Target, an endopeptidase from Burkholderiaceae (possibly a single domain of it): MSDDFNPTDLNAIEEQRATQREQSRFDAAVELEDIRWLMSSKRGRRLMWRLLGDAGLYQQSFNGNTNWSIFNEGKRSIALRLTAQIHTIDNGAELYAQMANEAKVKEKPNG

Starting design, an 89-residue minibinder: DEEVTEEDKKEFAEAAKENGLDLTPEQVQEALEAAEEDDDDEVHPAYQFIAWSIKLLIRLAKDADKEVRKALFRMLGREFVEKLRALLQ

Modelled complex:
Amino acid sequence: MSDDFNPTDLNAIEEQRATQREQSRFDAAVELEDIRWLMSSKRGRRLMWRLLGDAGLYQQSFNGNTNWSIFNEGKRSIALRLTAQIHTIDNGAELYAQMANEAKVKEKPNG
Amino acid sequence: DEEVTEEDKKEFAEAAKENGLDLTPEQVQEALEAAEEDDDDEVHPAYQFIAWSIKLLIRLAKDADKEVRKALFRMLGREFVEKLRALLQ
């Protein structure tokens, strides 16, 4: 059990695939509600902006190294999916613009 | 800010397990150590992804209250596990 990084049970894999499909639909709805909640405050928008930036929304994802490229494409795909989900919520485009604007206007530390 | 604690690794592993990936804190530590290797060309993408994911969550949760931290882990845990499964194929 301590080194079960690899799936070694075919039945468990098949069962997990079926569960994942159904749970993915439910989780998508829950995630959209979490995104709406997070985007509703300035603090939440700041956190999302940092998440999108760290995930490499604008970073190069390819350098000829297969492992590095796979890793970076994985990060960027998360940022792209979150961005798409943000645009799905009510006023998503306005909230995204507000988030980006707040990130550009962040102040230097108050003395 | 710079150090991943034992509690952080446990919390990350629990979030992965809740999303269907049986990951242990020891495996998280192995990924962190592998990602510290100075040759990213030889590091398996799953290890890099685990190390990145937990460091990101810690950085984001640093100023977060408990509810925000839980929402971040819930929202991101599914995405992380989905990608980890793809990387482990």
């Amino acid at each position: 059990m301590s080194d079960d990084f690899n799936p070694t049970d075919l039945n468990a894999i098949e069962e997990q695939r079926a569960t994942q499909r159904e749970q993915s639909r439910f989780d998508a709805a829950v995630e959209l509600e979490d995104i709406r909640w997070l985007m509703s405050s300035k603090r939440g928008r700041r956190l999302m902006w940092r998440l999108l930036g760290d995930a490499g929304l604008y970073q190069q994802s390819f350098n000829g190294n297969t492992n590095w490229s796979i890793f970076n494409e994985g990060k960027r795909s998360i940022a792209l999916r979150l961005t798409a989900q943000i645009h799905t919520i009510d006023n998503g485009a306005e909230l995204y613009a507000q988030m980006a604007n707040e990130a550009k206007v962040k102040e230097k530390p108050n003395g | 800010d710079e150090e991943v604690t034992e509690e952080d690794k446990k919390e990350f592993a629990e979030a992965a397990k809740e999303n269907g990936l049986d990951l242990t804190p020891e495996q998280v530590q192995e990924a962190l150590e592998a990602a510290e290797e100075d040759d990213d060309d030889e590091v398996h993408p799953a290890y890099q992804f685990i190390a990145w994911s937990i460091k990101l969550l810690i950085r984001l949760a640093k100023d977060a209250d408990k509810e925000v931290r839980k929402a971040l882990f819930r929202m991101l845990g599914r995405e992380f596990v989905e990608k980890l499964r793809a990387l482990l194929q």

The site is a largely helical surface, with nonpolar target residues such as W37, L38, L51, F71 and I78 bordered by charged ones such as E31, D34, D54 and R81. The binder meets it mainly through helices 3 and 4.

All structures are computed, and each outcome is inferred from how a model rates the interface, with nothing measured. Each variant is compared with the reference, the best design so far. Residues belong to the binder unless labelled as the target's.

## Variant 1

V43→A leaves predicted affinity essentially unchanged. Valine and alanine alike only graze target N67 from this loop, so the lost methyl groups seem to contribute little. The starting design remains the reference.

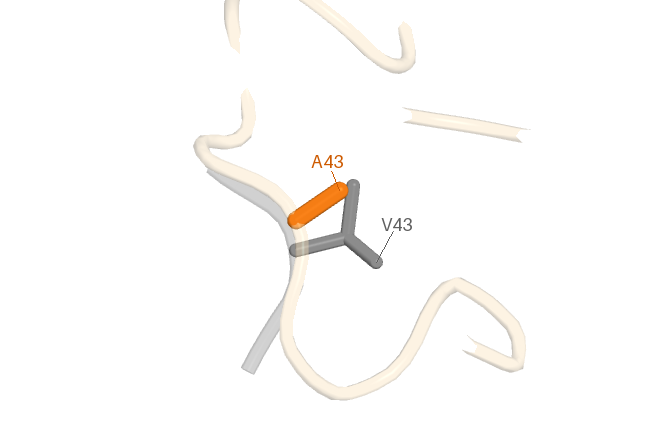
V43→A, with no target residue near enough to draw; close-ups show the old side chain in gray, the new in orange and target residues in blue. The close-ups each come from a single predicted structure, whose polar contacts are dashed; the text follows the consensus of the predictions, so the two can differ.

## Variant 2

With L88→V, computed binding stays about level. Neither side chain at this end of helix 4 keeps a contact with the target, and the substitution is dropped.

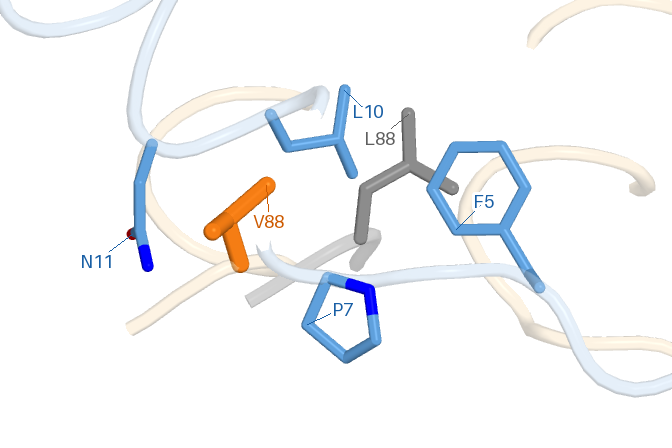
L88→V with target F5, P7, L10 and N11.

## Variant 3

Q48→L/L87→M increases predicted affinity. In helix 3, leucine lies against target F71 as glutamine did, and its hydrocarbon plausibly suits an aromatic ring better than an amide does. In helix 4, methionine extends a light touch on target I70 to F71 and G74. Either could be responsible, and both enter the reference.

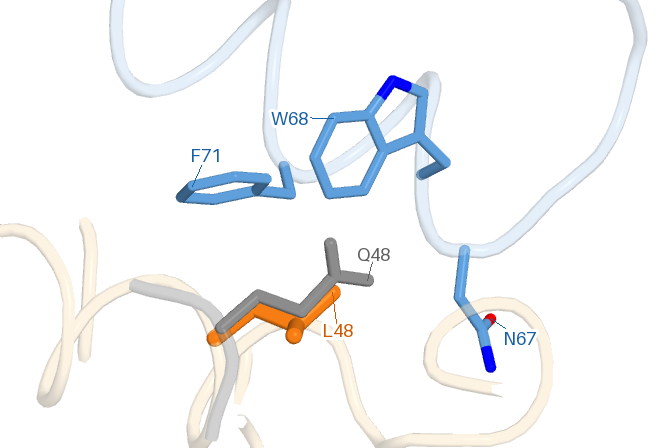
Q48→L with target N67, W68 and F71.

## Variant 4

F49→Y/R78→F is disfavored by the calculation. In the reference, F49 rests against target F71, G74, K75 and I78, while R78 hydrogen-bonds to the backbone of target S24. The variant cannot be placed reliably, so its contacts are unknown. A buried hydroxyl or the loss of arginine's polar group could be costly, but neither is tested alone.

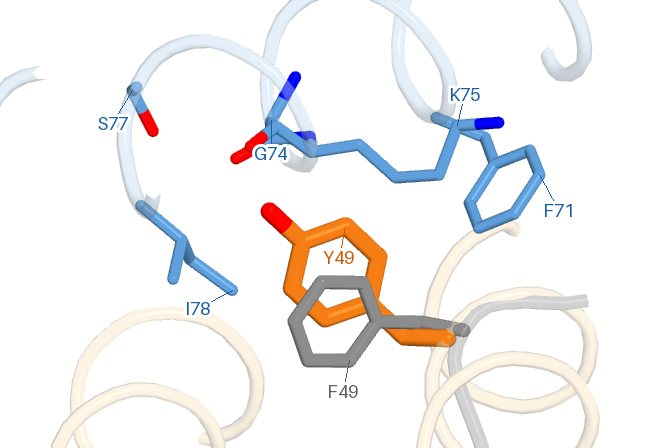
F49→Y with target F71, G74, K75, S77 and I78.

## Variant 5

Predicted affinity rises with K83→E. Lysine in helix 4 hydrogen-bonds to target S77 and touches target I78. Glutamate keeps both interactions, reaches target G74 and forms a salt bridge with target R81. Swapping a positive charge for a negative one beside an arginine is the likely benefit. E83 is carried forward.

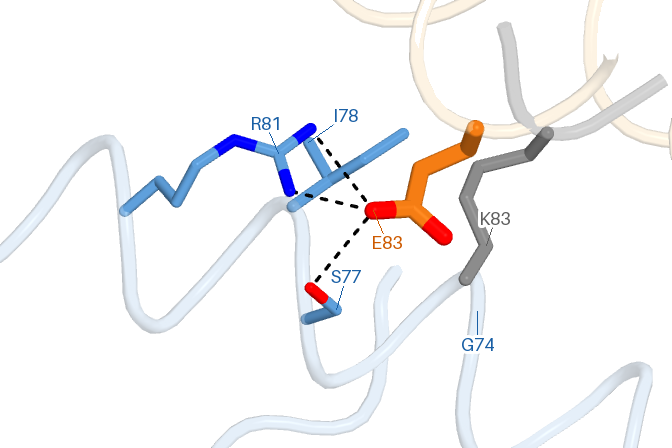
K83→E with target G74, S77, I78 and R81.

## Variant 6

Q27→V/A71→G/L72→V sends computed binding sharply down. A71, in helix 4, sits against target D34 and W37, and glycine gives up those contacts while also tending to destabilize helices. Position 27 stays off the interface, and position 72 brushes target L38 before and after. Glycine is the leading suspect, though it is not isolated.

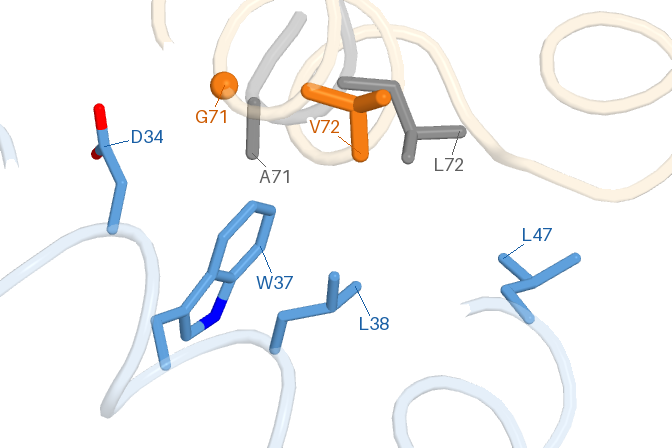
A71→G/L72→V with target D34, W37, L38 and L47.

## Variant 7

L23→Y lowers predicted affinity. Neither residue in this loop has a lasting target contact. Elsewhere, D63 loses a backbone hydrogen bond to target R43 and helix 4 contacts shift. The effect may be indirect, and the contacts do not establish its cause.

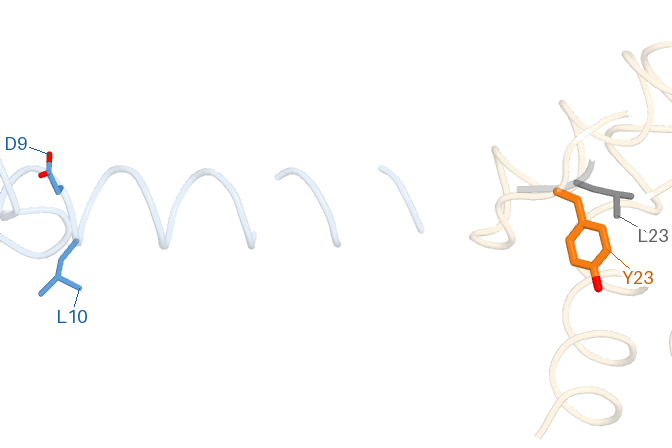
L23→Y with target D9 and L10.

## Variant 8

The calculation is indifferent to Q27→T/E79→D. Position 27 again makes no contact. The shorter aspartate loses glutamate's contacts with target I78 and L82, but also moves away from the like charge of target E31 and retains the salt bridge to target R81. These changes may balance out, and the reference stands.

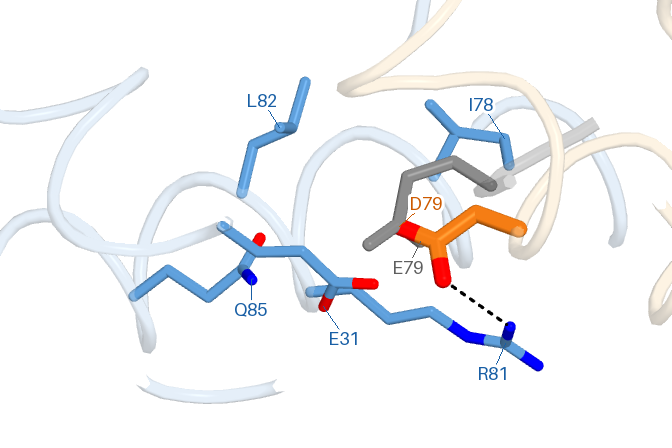
E79→D with target E31, I78, R81, L82 and Q85.

## Variant 9

D22→N/F49→M/E83→Q makes little difference to computed binding. Methionine covers the same target residues as F49, and N22 picks up target Q16. Glutamine at 83 loses the salt bridge to target R81 and the hydrogen bond to target S77. Either those bonds are dispensable or the other substitutions compensate. None is retained from this variant.

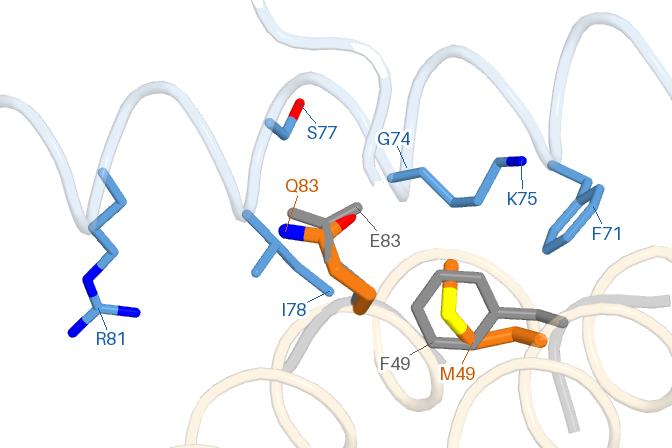
F49→M/E83→Q with target F71, G74, K75, S77, I78 and R81.

## Variant 10

Predicted affinity falls with D22→K/V68→Y/L76→I. V68 in helix 4 touches target W37, whereas tyrosine also reaches target L38, R43 and L47 and hydrogen-bonds to target S41. Isoleucine at 76 keeps leucine's contact with target L51, and K22 touches no target residue. Further along the helix, F80 loses target I78. Added contacts do not guarantee improvement, and the loss cannot be assigned to one substitution.

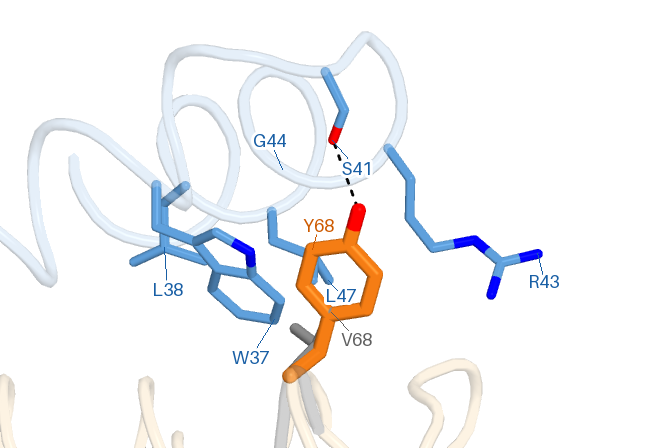
V68→Y with target W37, L38, S41, R43, G44 and L47.

## Variant 11

P45→Y/M87→F is strongly disfavored by the calculation. Proline in helix 3 nestles against target N67, I70 and F71. Tyrosine hydrogen-bonds to N67 but loses the two nonpolar partners. Phenylalanine at 87 skims only target I70, where methionine also reached F71 and G74. The bulky rings may fit this patch poorly.

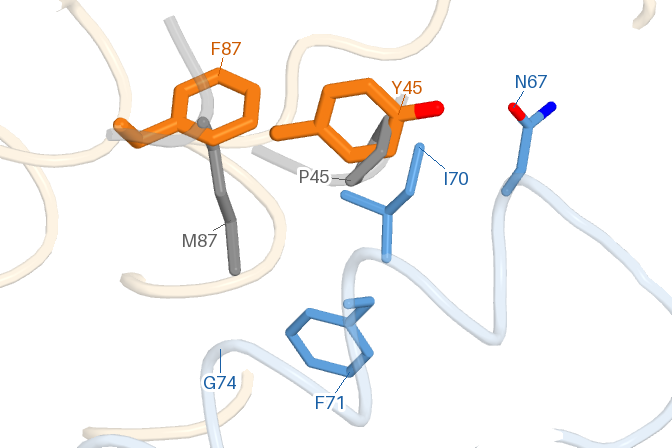
P45→Y/M87→F with target N67, I70, F71 and G74.

## Variant 12

Computed binding goes down with R74→H. Arginine in helix 4 leans on target V30 and forms a salt bridge with target D34. Histidine, shorter and mostly neutral, keeps only a hydrogen bond to D34. This lone substitution suggests that reach and positive charge matter here, so R74 stays.

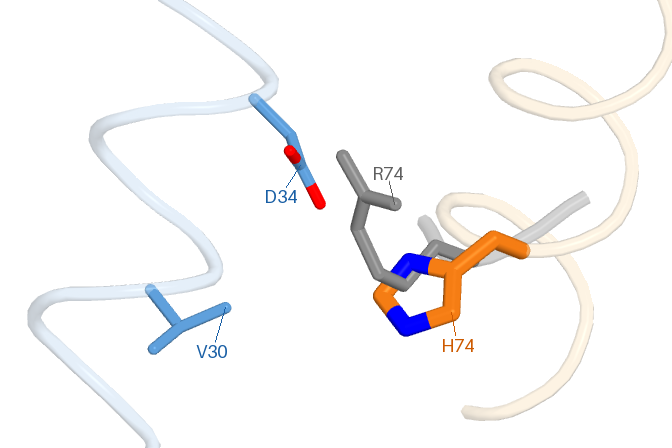
R74→H with target V30 and D34.

## Variant 13

D8→E/F49→M/E82→I is favored by the calculation. Position 8 in helix 1 stays clear of the target. M49 keeps target F71, G74 and K75, while neighboring W52 now meets target I78 in its place. In helix 4, isoleucine settles against target R81, which E82 only grazed, perhaps using the arginine's hydrocarbon stem. The credit cannot be divided, and all three join the reference.

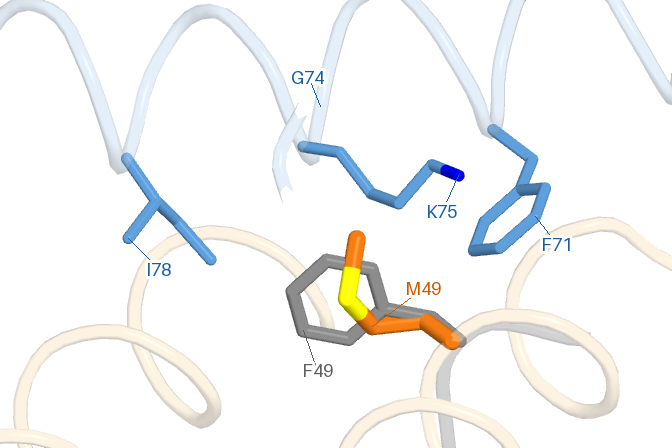
F49→M with target F71, G74, K75 and I78.

## Variant 14

P45→Y/R78→D causes a large decrease in predicted affinity. The modelled complex is too uncertain to show new contacts. The variant removes proline from the patch at target I70 and F71, and R78 from what is now a salt bridge with target E31, an acid that aspartate could repel. Both variants containing Y45 fare much worse, but each carries another substitution.

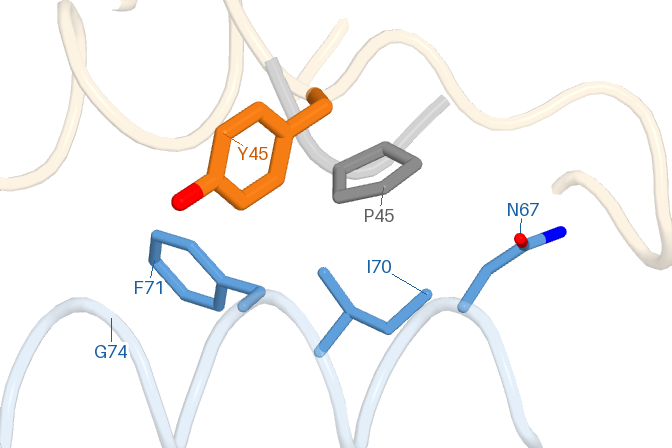
P45→Y with target N67, I70, F71 and G74.

## Variant 15

Computed binding holds steady with L60→Y/A64→S. Tyrosine in helix 3 keeps leucine's contacts with target R50 and L51, and adds hydrogen bonds to target D54 and the R50 backbone. S64 lightly touches target L47 from a loop. Meanwhile W52 loses its own hydrogen bond to target D54 and its contact with target I78, possibly offsetting the gains. The reference is unchanged.

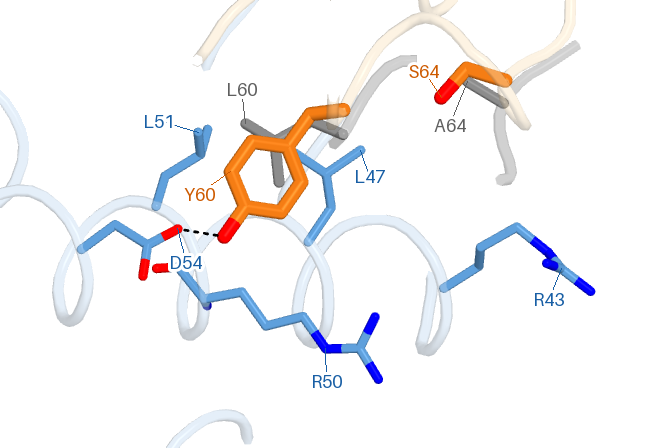
L60→Y/A64→S with target R43, L47, R50, L51 and D54.

## Variant 16

A71→V raises predicted affinity. Valine preserves alanine's contacts with target D34 and W37 and also reaches target L38. Its extra methyl groups probably fill spare room on this nonpolar surface, consistent with the steep drop for the variant containing G71. V71 is carried forward.

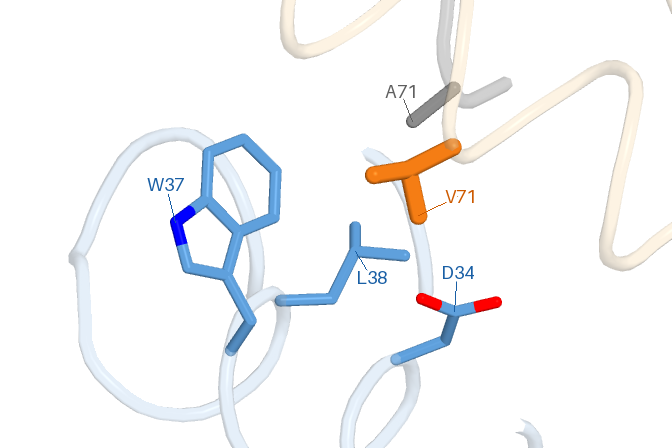
A71→V with target D34, W37 and L38.

## Variant 17

E3→I/V43→A/L76→M has no clear effect on predicted affinity. Position 3 remains out of contact, and methionine meets target L51 as leucine does. Residue 43 now hydrogen-bonds to target N67 through its backbone, which alanine supplies as well as valine. The substitutions are not kept.

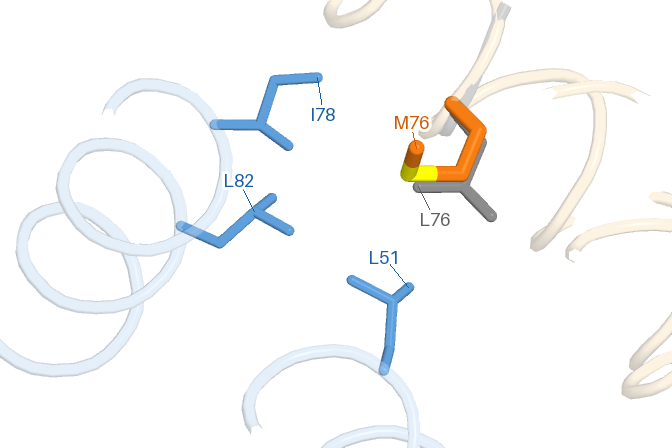
L76→M with target L51, I78 and L82.

## The resulting design

The best design overall is variant 16, which carries D8→E/Q48→L/F49→M/A71→V/E82→I/K83→E/L87→M. Its predicted affinity is far above that of the start, and its interface is modelled with confidence.

Final sequence: DEEVTEEEKKEFAEAAKENGLDLTPEQVQEALEAAEEDDDDEVHPAYLMIAWSIKLLIRLAKDADKEVRKVLFRMLGREFVIELRAMLQ

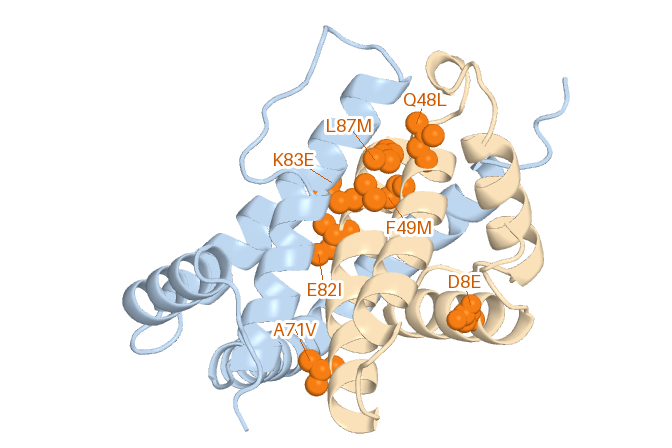
The final complex, with the target in pale blue, the binder in pale orange and side chains that differ from the start as orange spheres.

## What this target wants

The predictions favor a nonpolar core with matched charges around it. In helix 3, P45, L48, M49 and W52 surround target F71, while L60 covers target L47 and L51. In helix 4, V68, V71, M75, L76 and F80 supply hydrophobic side chains along target W37, L38, L51 and I78. Valine at 71 is supported by a single substitution, whereas L48, M49, I82 and M87 are favored only in combinations.

At the edges, the predictions favor arginine at 74 for target D34, and glutamate over lysine at 83 for target R81, though glutamine there is tolerated in one combination. The model also pairs R59 with target D54, R78 with target E31, and an acid at 79 with target R81.

The calculation argues against histidine at 74 and tyrosine at 23. Less certainly, because they come with other changes, it warns against glycine at 71, tyrosine at 45, 49 or 68, phenylalanine at 87, and giving up arginine at 78.